User: The target is a lipid-binding SYLF domain-containing protein from Stella: MVKWLVSTLAVLVLWTGTAVAQSEEQEVVDRARITASSMLSSPDYREARAQMRKAKGVIIIPSLVKGGFIVGGEGGSGVLMVRGRDGSWSNPSFVTMAAGSIGLQIGVQTAEVLFLIMTDKGLQSVMRDEFKMGADASVAVGPIGAGVEAGTTANLRADILSFSRTQGLFGGVSFEGSLIKPRLSWNERYYGRSASVRDVVLDRRVSSPGAEALRRSVVVN

The starting design is a 90-residue minibinder: SDNEELLEEMLEQFEEMKEFFKEFYKEFEKDGDGGFMFQRFRAESPNGNEFVYRFSIYAKDYEEFEEELDEQFDEFKEEFRDWFREFFRQ

The predicted pose of the binder on its target:
């Protein structure tokens, strides 16, 4: 009787362990999918969709900025994905982003950001390539709005294009900044083993079924 | 003057922003080497004169990040101070 109860309890504990709630990492993957799907299908972001067809990589930050009016606000988590030679997108490598703004009145808003990596120089720069090839990769703000025609070529020479959905910008003085860093501890938790950015996005040594919907959401026809 | 007091407050805010990014970089330094930053400063005077300053940093470690960030903020603050005094004096 007691031996059987102990066995049953061990099975129940194991079973309940496998029903643990979704991880932080998977939440970010799921939110990144929603951000990508929403932005790339929106009429306001036609240029982002057009450039995504040519992008070599993408960083998706479905971040929520809290206390961003005062420097020292919370950062957002996101993902980096790289397009392979066969056109398929890698599984996500996790990143963290600090976003800060200083405004005279209000700097706290929810922000969703896409960075489209358009060149090899841009890709090498964001992947923490110790080899520097001269001038820093350039970043340009991509054009947005319902009146913007797809295929607008305002800055084809930028290595990285940013597209954001930000509310509450006020006139006067505004300062916008983004610092993005890899988050390898999240890669380890998500994939179940240590995985560098390169292991995930170039060498493709890890994968997760939980990332399949995200990988499909960044495919643009 | 009141304009010099405002300028001083703004320069202090810029230093706080710089320190925020330094602290953020250090917080995540052990979670992976490297990182990149881009920053855009934009301001407009009452008469519509515009100030813009942009930079990017692609650092391999904190030492390089700190050095480049300090240099960029020092230059930015000097240019902002000169612009502010020229166009907010009126």
């Amino acid at each position: 009787m007691v031996k059987w109860l102990v066995s049953t309890l061990a099975v129940l504990v194991l079973w309940t362990g496998t029903a643990v709630a979704q991880s932080e990492e998977q939440e970010v993957v799921d939110r990144a999918r929603i951000t990508a799907s929403s932005m790339l299908s929106s009429p306001d972001y036609r240029e982002a969709r057009a450039q995504m067809r040519k992008a070599k990589g993408v960083i998706i930050i479905p971040s929520l900025v809290k206390g961003g009016f005062i420097v020292g606000g919370e950062g957002g988590s996101g993902v980096l994905m790289v397009r392979g030679r066969d056109g398929s997108w890698s599984n996500p490598s996790f990143v963290t982003m600090a976003a800060g703004s200083i405004g005279l009145q209000i700097g706290v808003q929810t922000a969703e950001v896409l960075f489209l990596i358009m060149t090899d120089k841009g890709l090498q720069s964001v992947m923490r390539d110790e080899f520097k090839m001269g001038a820093d990769a350039s970043v340009a703000v991509g054009p947005i709005g319902a009146g913007v025609e797809a295929g607008t070529t305002a800055n084809l020479r930028a290595d990285i294009l940013s597209f954001s959905r930000t509310q509450g910008l006020f006139g006067g003085v505004s300062f916008e900044g983004s610092l993005i860093k890899p988050r390898l501890s999240w890669n380890e938790r998500y994939y179940g083993r240590s995985a560098s950015v390169r292991d995930v996005v170039l060498d493709r040594r890890v994968s997760s079924p939980g990332a399949e919907a995200l990988r499909r959401s960044v495919v643009v026809n | 003057s009141d304009n010099e007091e405002l300028l001083e407050e703004m320069l202090e805010q810029f230093e706080e922003m710089k320190e925020f990014f330094k602290e953020f970089y250090k917080e995540f330094e052990k979670d992976g080497d490297g990182g990149f930053m881009f920053q855009r400063f934009r301001a407009e005077s009452p008469n519509g004169n515009e100030f813009v300053y942009r930079f990017s940093i692609y650092a391999k470690d904190y030492e390089e990040f700190e050095e480049e960030l300090d240099e960029q903020f020092d230059e930015f603050k000097e240019e902002f101070r000169d612009w502010f005094r020229e166009f907010f004096r009126q």

Where do they meet?

Reply: The binder's first strand pairs with the target strand around E176 to I180, while its first helix covers target T96 to I102 and L179. Every structure here, and every gain, loss or tie, is computed rather than measured.

User: Binder M17, in the first helix, touches target G100, S101, I102 and F175, and Q39, in the first strand, touches target G177. What is the expected effect of M17->Q with Q39->W?

Reply: Binding is expected to improve greatly, making this mutant the baseline. Q17 hydrogen-bonds to the backbone of target S101, and W39 rests on target I102. Either the polar bond or the larger nonpolar surface could be responsible.

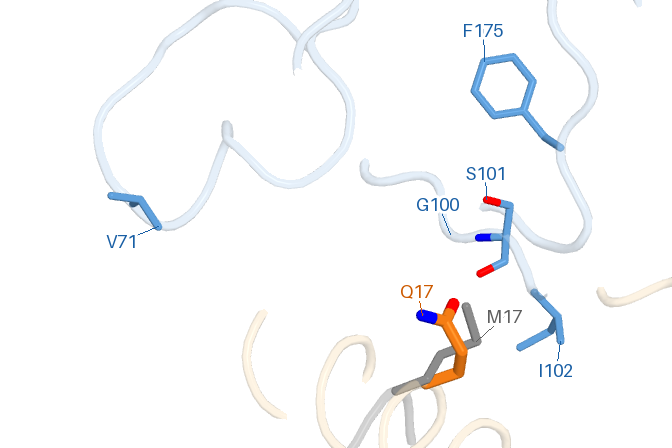
M17->Q near target V71, G100, S101, I102 and F175, with the old side chain gray, the new orange and the target blue. In every panel, a dashed line is a polar contact in that particular model; the discussion ignores those that don't recur across predictions.

User: Binder F28 touches target F69, T96 and K181, and the backbone of loop residue G32 bonds to target K181. Would F28->Y with G32->A tighten or loosen the grip?

Reply: Loosen it sharply, the prediction says. No reliable pose emerges; the added hydroxyl or methyl may crowd the junction of helix and loop.

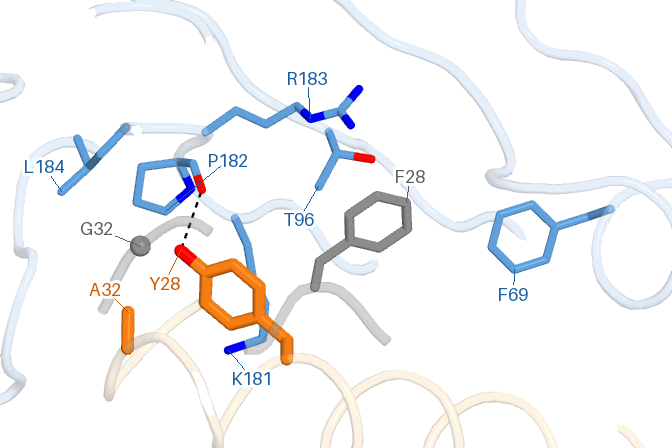
F28->Y and G32->A near target F69, T96 and K181.

User: Binder M10 has no stable contact, while F38 meets target F115, V139 and S178. Does M10->L with F38->L weaken or strengthen the grip?

Reply: Neither, the predicted grip is essentially unchanged, so the baseline stays. L38 still reaches target F115 and V139 and keeps the strand pairing, suggesting leucine can serve here.

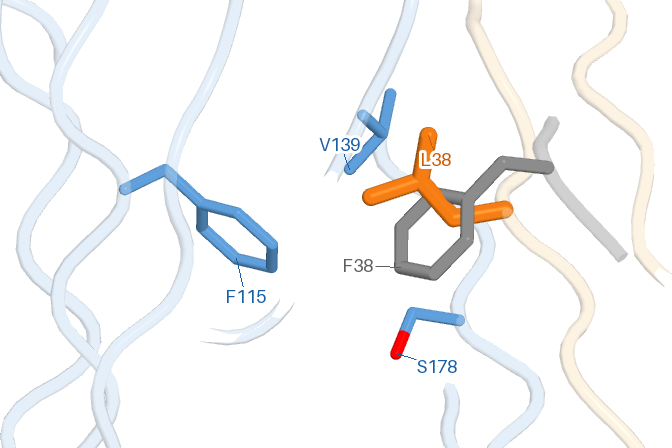
F38->L near target F115, V139 and S178.

User: With F28->I and F38->S, replacing the rings on target F69 and F115 respectively, does the binder become less sticky?

Reply: Yes, it is predicted to be far less sticky. Its placement is uncertain, but both edits plausibly remove useful nonpolar surface.

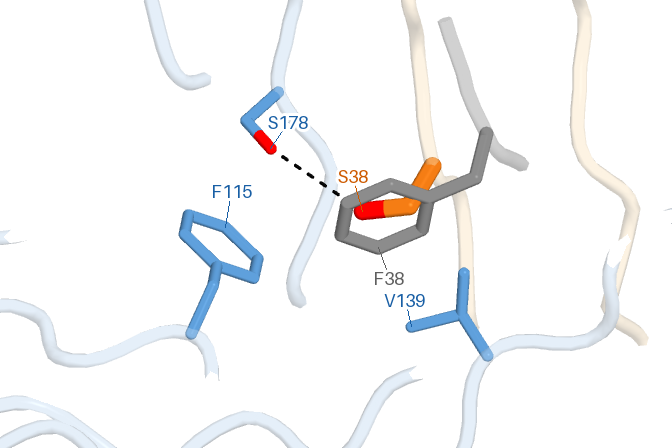
F38->S near target F115, V139 and S178.

User: Binder F20 touches target I70 and A98, and S56, in the second strand, bonds to target A137's backbone. What should I expect from F20->N with S56->L?

Reply: Much weaker predicted binding, with no dependable pose. Asparagine gives up a nonpolar ring and leucine lacks serine's hydroxyl, so either could be to blame.

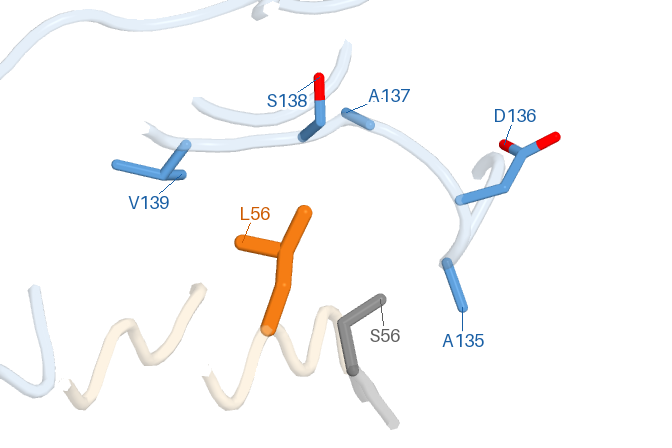
S56->L near target A135 to V139.

User: Binder E23 grazes target I70, and R40 pairs with target E176 through the backbone. Would E23->K with R40->N tighten or loosen the hold?

Reply: Tighten it, as modelled, and both edits join the baseline. N40 keeps the pairing, K23 has no lasting contact, and binder F21, F28 and W39 gain target A99, R183 and G177 respectively. The edited residues' own contacts don't explain the gain.

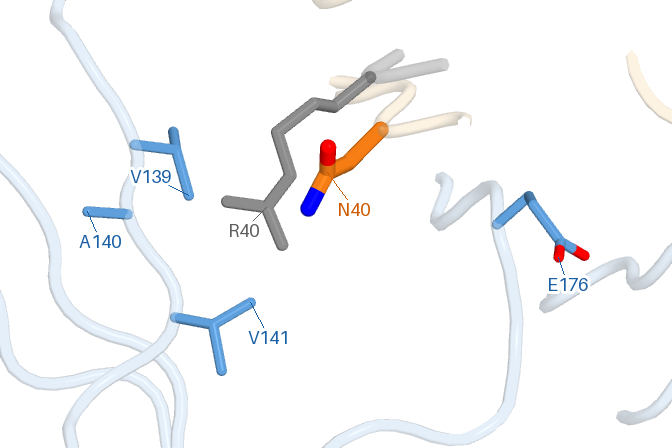
R40->N near target V139, A140, V141 and E176.

User: In the binder's first strand, F36 sits against target I59, V126 and I180, and F38 against target F115, V139 and S178. Does F36->L with F38->L weaken or strengthen binding?

Reply: It is predicted to weaken it. The backbone bonds survive, but the side chains reach only target S125 and V139 respectively. Since F38->L is tolerated alongside M10->L, suspicion falls on position 36.

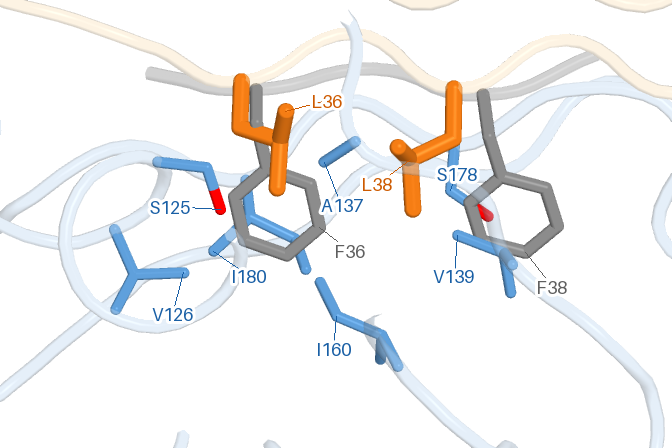
F36->L and F38->L near target S125, V126, V139 and I180.

User: Binder M37 lies on target S178 and L179. Does M37->L, with the same F36->L, make the binder less sticky?

Reply: Yes, far less sticky in the prediction. L37 retains target L179, but L36 keeps only its backbone bond. Leucine may be too short to fill the ring's place.

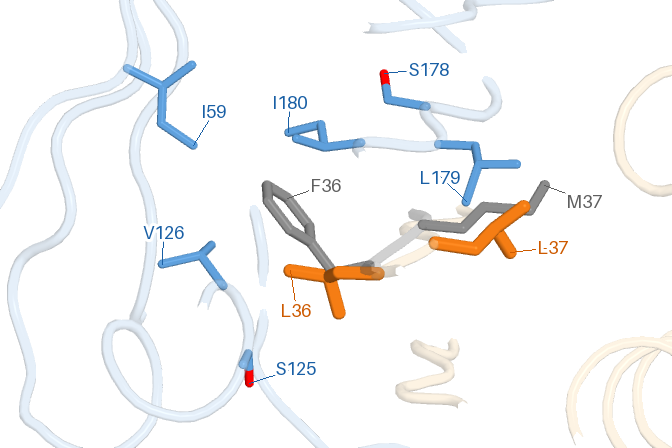
F36->L and M37->L near target I59, V126, L179 and I180.

User: Binder F88, near the chain's end, has no regular target contact. What is expected of F88->W with F36->L?

Reply: Binding is expected to diminish. W88 finds no partner, and L36 again loses its packing. The recurring F36->L is the likely cause, though it never appears alone.

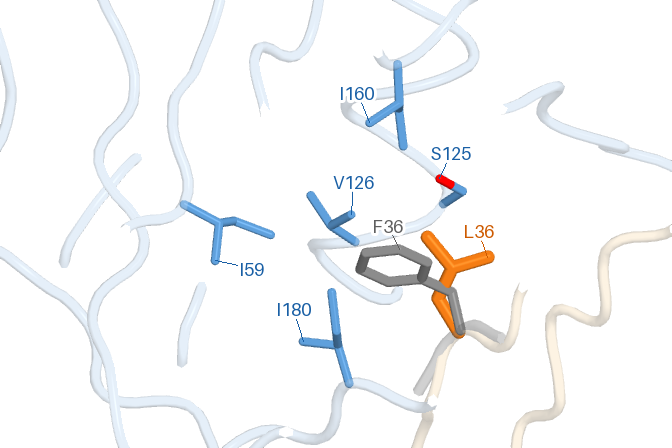
F36->L near target I59, V126 and I180.

User: Binder F20 now covers target G72, G73 and A98, while F36 still meets target I59, V126 and I180. Would F20->L with F36->V tighten or loosen the grip?

Reply: The computed grip loosens greatly, and no convincing pose appears. Smaller aliphatic side chains may leave gaps where the rings lie.

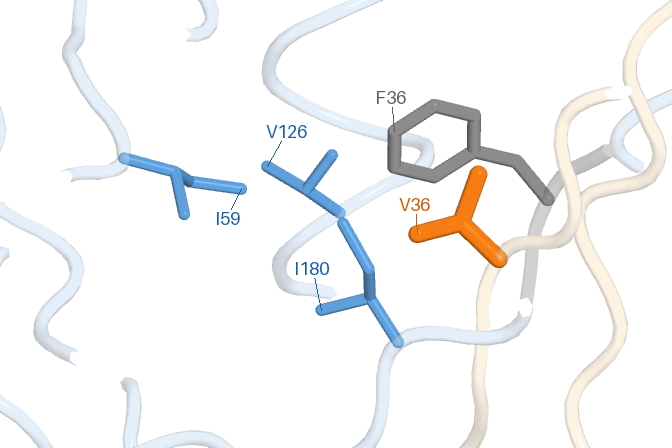
F36->V near target I59, V126 and I180.

User: Binder M10 now touches target I102, while F87, in the second helix, has no consistent contact. Does M10->L with F87->N weaken or strengthen the hold?

Reply: It strengthens the predicted hold, and this mutant becomes the baseline. L10 only brushes target I102 and N87 remains unengaged. Binder F24 and E27 gain target I70, and binder F36 gains target A137. The benefit may be indirect, and neither edit can be singled out.

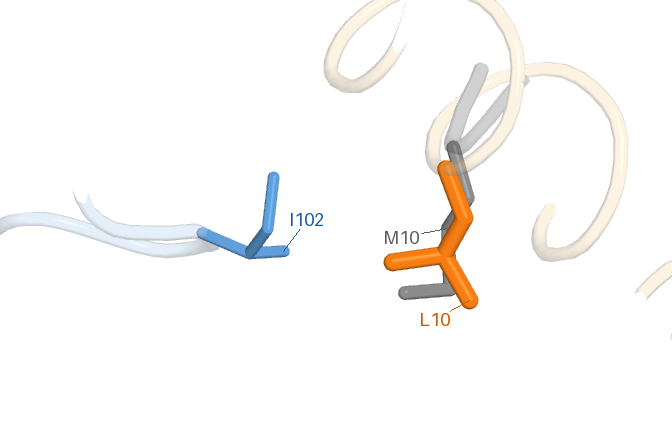
M10->L near target I102.

User: Binder F21 spans target A98 to G100 and G177 to L179, and E27 touches target I70. With F21->I and E27->D, is the binder less sticky?

Reply: Yes, much less, by prediction. No trustworthy pose results. Branched isoleucine may fail to bridge both target strands, and both replacements tend to suit helices less well.

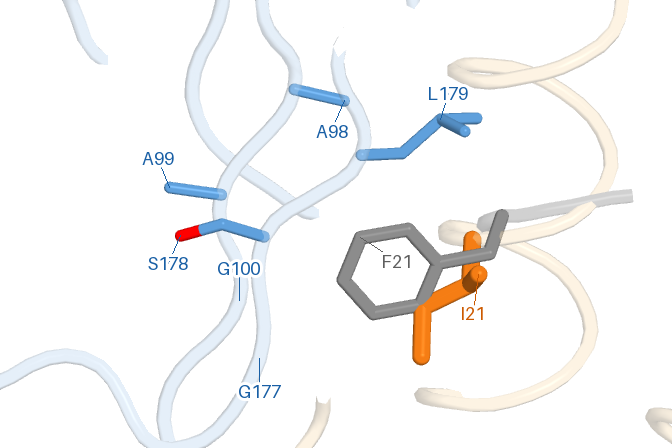
F21->I laid onto the baseline pose, near target A98 to G100 and G177 to L179.

User: Binder F24 contacts target F69, I70, T96 to A98 and L179, and S56 bonds to the backbone of target A135 and A137. What effect should F24->N with S56->A have?

Reply: It is expected to diminish binding greatly. N24 keeps only target I70 and A98, and A56 loses the hydrogen bonds. Both losses could matter.

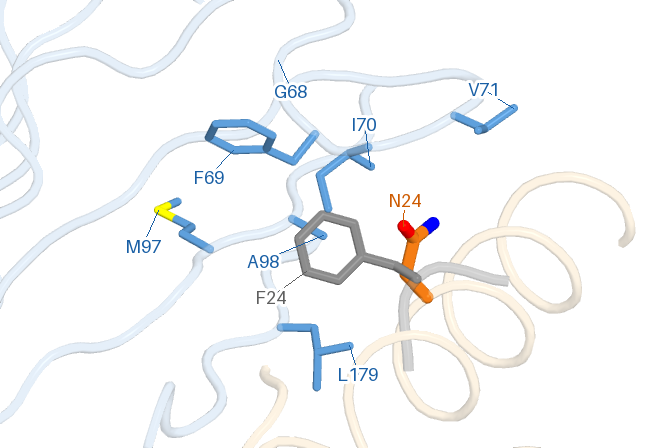
F24->N near target F69, I70, M97, A98 and L179.

User: Binder F20 rests on target I70, G72, G73 and A98, and loop residue D33 on target R128. Would F20->L with D33->V tighten or loosen binding?

Reply: Loosen it severely, according to the prediction, leaving the pose unresolved. A flat ring may cover glycine backbone better than leucine does, and valine also removes a negative charge beside arginine.

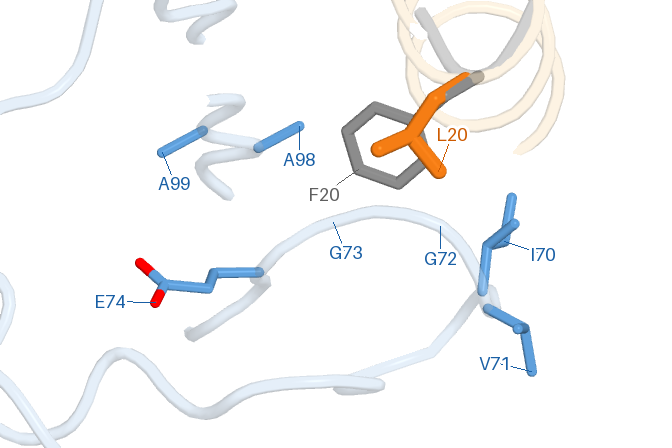
F20->L laid onto the baseline pose, near target I70, G72, G73 and A98.

User: Binder W39 touches target I102, E176 and G177. Does W39->H, with D33->T beside target R128, weaken or strengthen the grip?

Reply: It weakens the modelled grip greatly. H39 contacts only target E176, T33 shifts to target K181, P182 and L184, and binder Q17 loses its hydrogen bonds. Tryptophan's bulk may help seat the target's I102 loop, though losing binder D33 could also contribute.

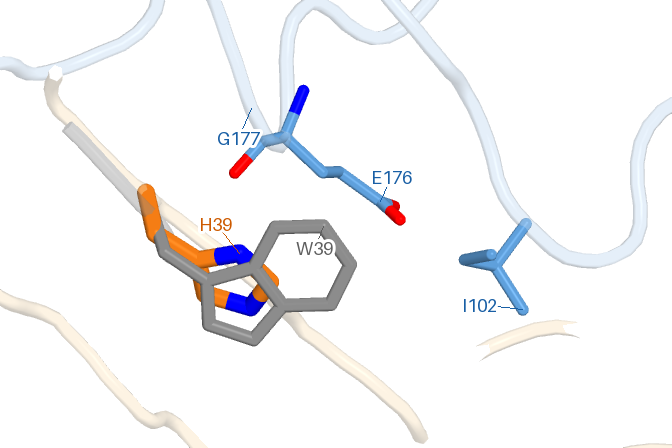
W39->H near target I102, E176 and G177.

User: Binder F36 now nestles among target S125, V126, A137, V139 and I160, with F38 on target F115, V139 and S178. Does F36->E with F38->V reduce stickiness?

Reply: Yes, predicted stickiness falls steeply, with no credible pose. Burying a charge in this largely nonpolar pocket is probably costly, and valine offers less reach.

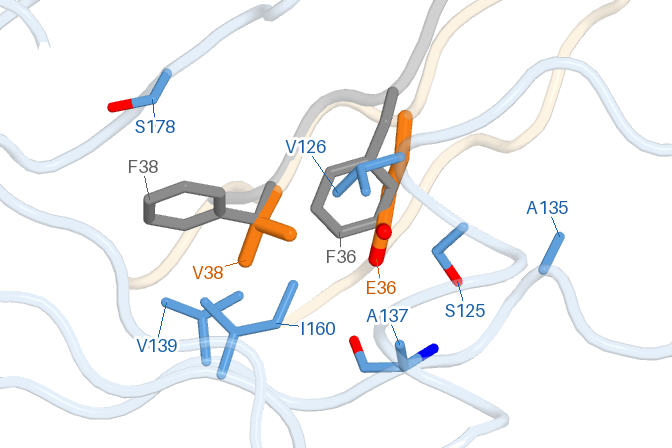
F36->E and F38->V laid onto the baseline pose, near target V126, A137, V139 and I160.

User: Binder Q17 bonds to the backbone of target G72 and S101, while Y58 touches target S125, R128 and D129. What is the expected effect of Q17->M with Y58->K?

Reply: Binding is expected to fall sharply. M17 lies against target G100 to I102 without those bonds. K58 keeps only target S125, losing a bond to target D129's backbone. Lost polar anchoring and ring packing may both count.

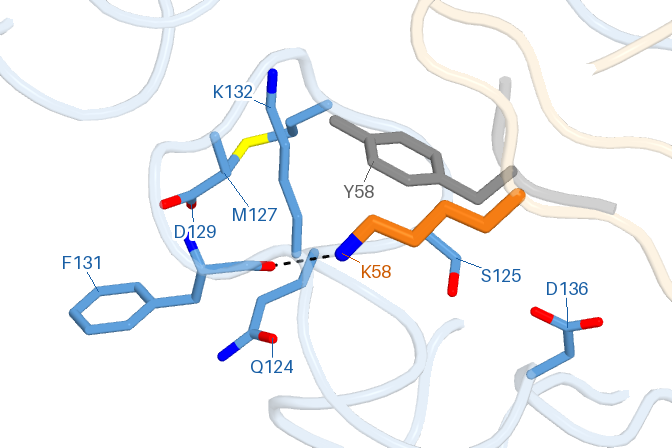
Y58->K near target S125, D129 and K132.

User: Would Q17->K, at that same backbone-binding position, with M37->L, beside target L179, tighten or loosen the grip?

Reply: Likely neither, going by the prediction, so the baseline stands. K17 still bonds to target G72, and L37 still touches target L179. Lysine can apparently stand in as a hydrogen-bond donor.

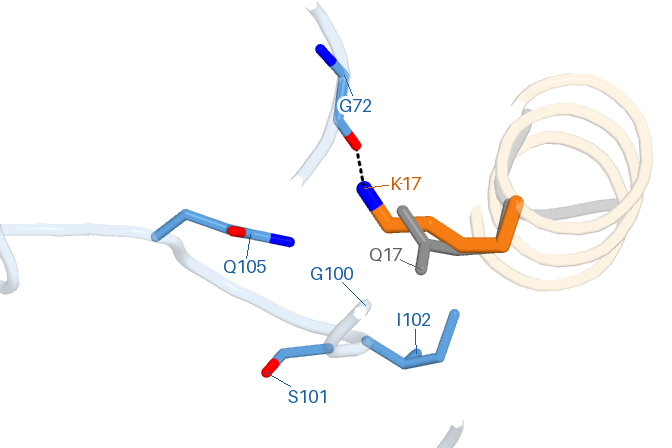
Q17->K near target G72, G100 and S101.

User: Which design comes out best overall?

Reply: The one carrying M10->L, M17->Q, E23->K, Q39->W, R40->N and F87->N, predicted to bind far better than the start: SDNEELLEELLEQFEEQKEFFKKFYKEFEKDGDGGFMFWNFRAESPNGNEFVYRFSIYAKDYEEFEEELDEQFDEFKEEFRDWFRENFRQ

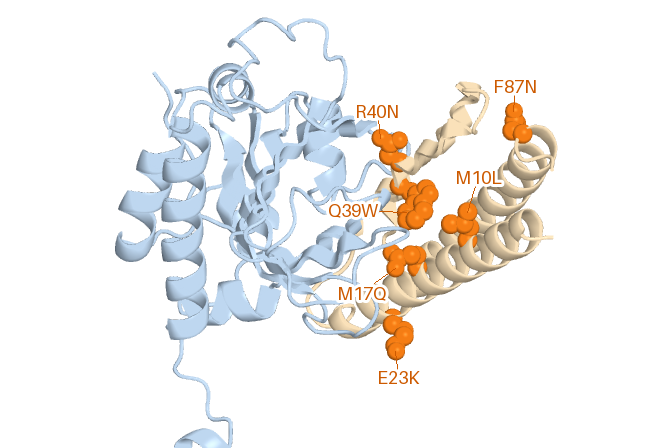
The final complex, with the target pale blue, the binder pale orange and side chains that differ from the start as orange spheres.

User: What does this target want from a binder?

Reply: The predictions favor an aromatic helix face beside a paired strand, though the edits come in pairs, so individual roles are inferred. Binder F20, F21, F24 and F28 cover the glycine- and alanine-rich surface around target G72, A98 and G177, and the nearby F69 and L179. On the binder's strand, positions 36, 38 and 40 pair with target I180, S178 and E176. Phenylalanine is favored at 36 and tryptophan at 39, while leucine can be tolerated at 37 or 38 when F36 remains.

Around that core, the predictions favor side chains that hydrogen-bond to target backbone: glutamine or lysine at binder position 17, serine at 56 and tyrosine at 58. They argue against removing those donors, shrinking the helix's interface rings or F36, putting polar or charged groups in their place, and adding bulk at binder positions 28 and 32 together.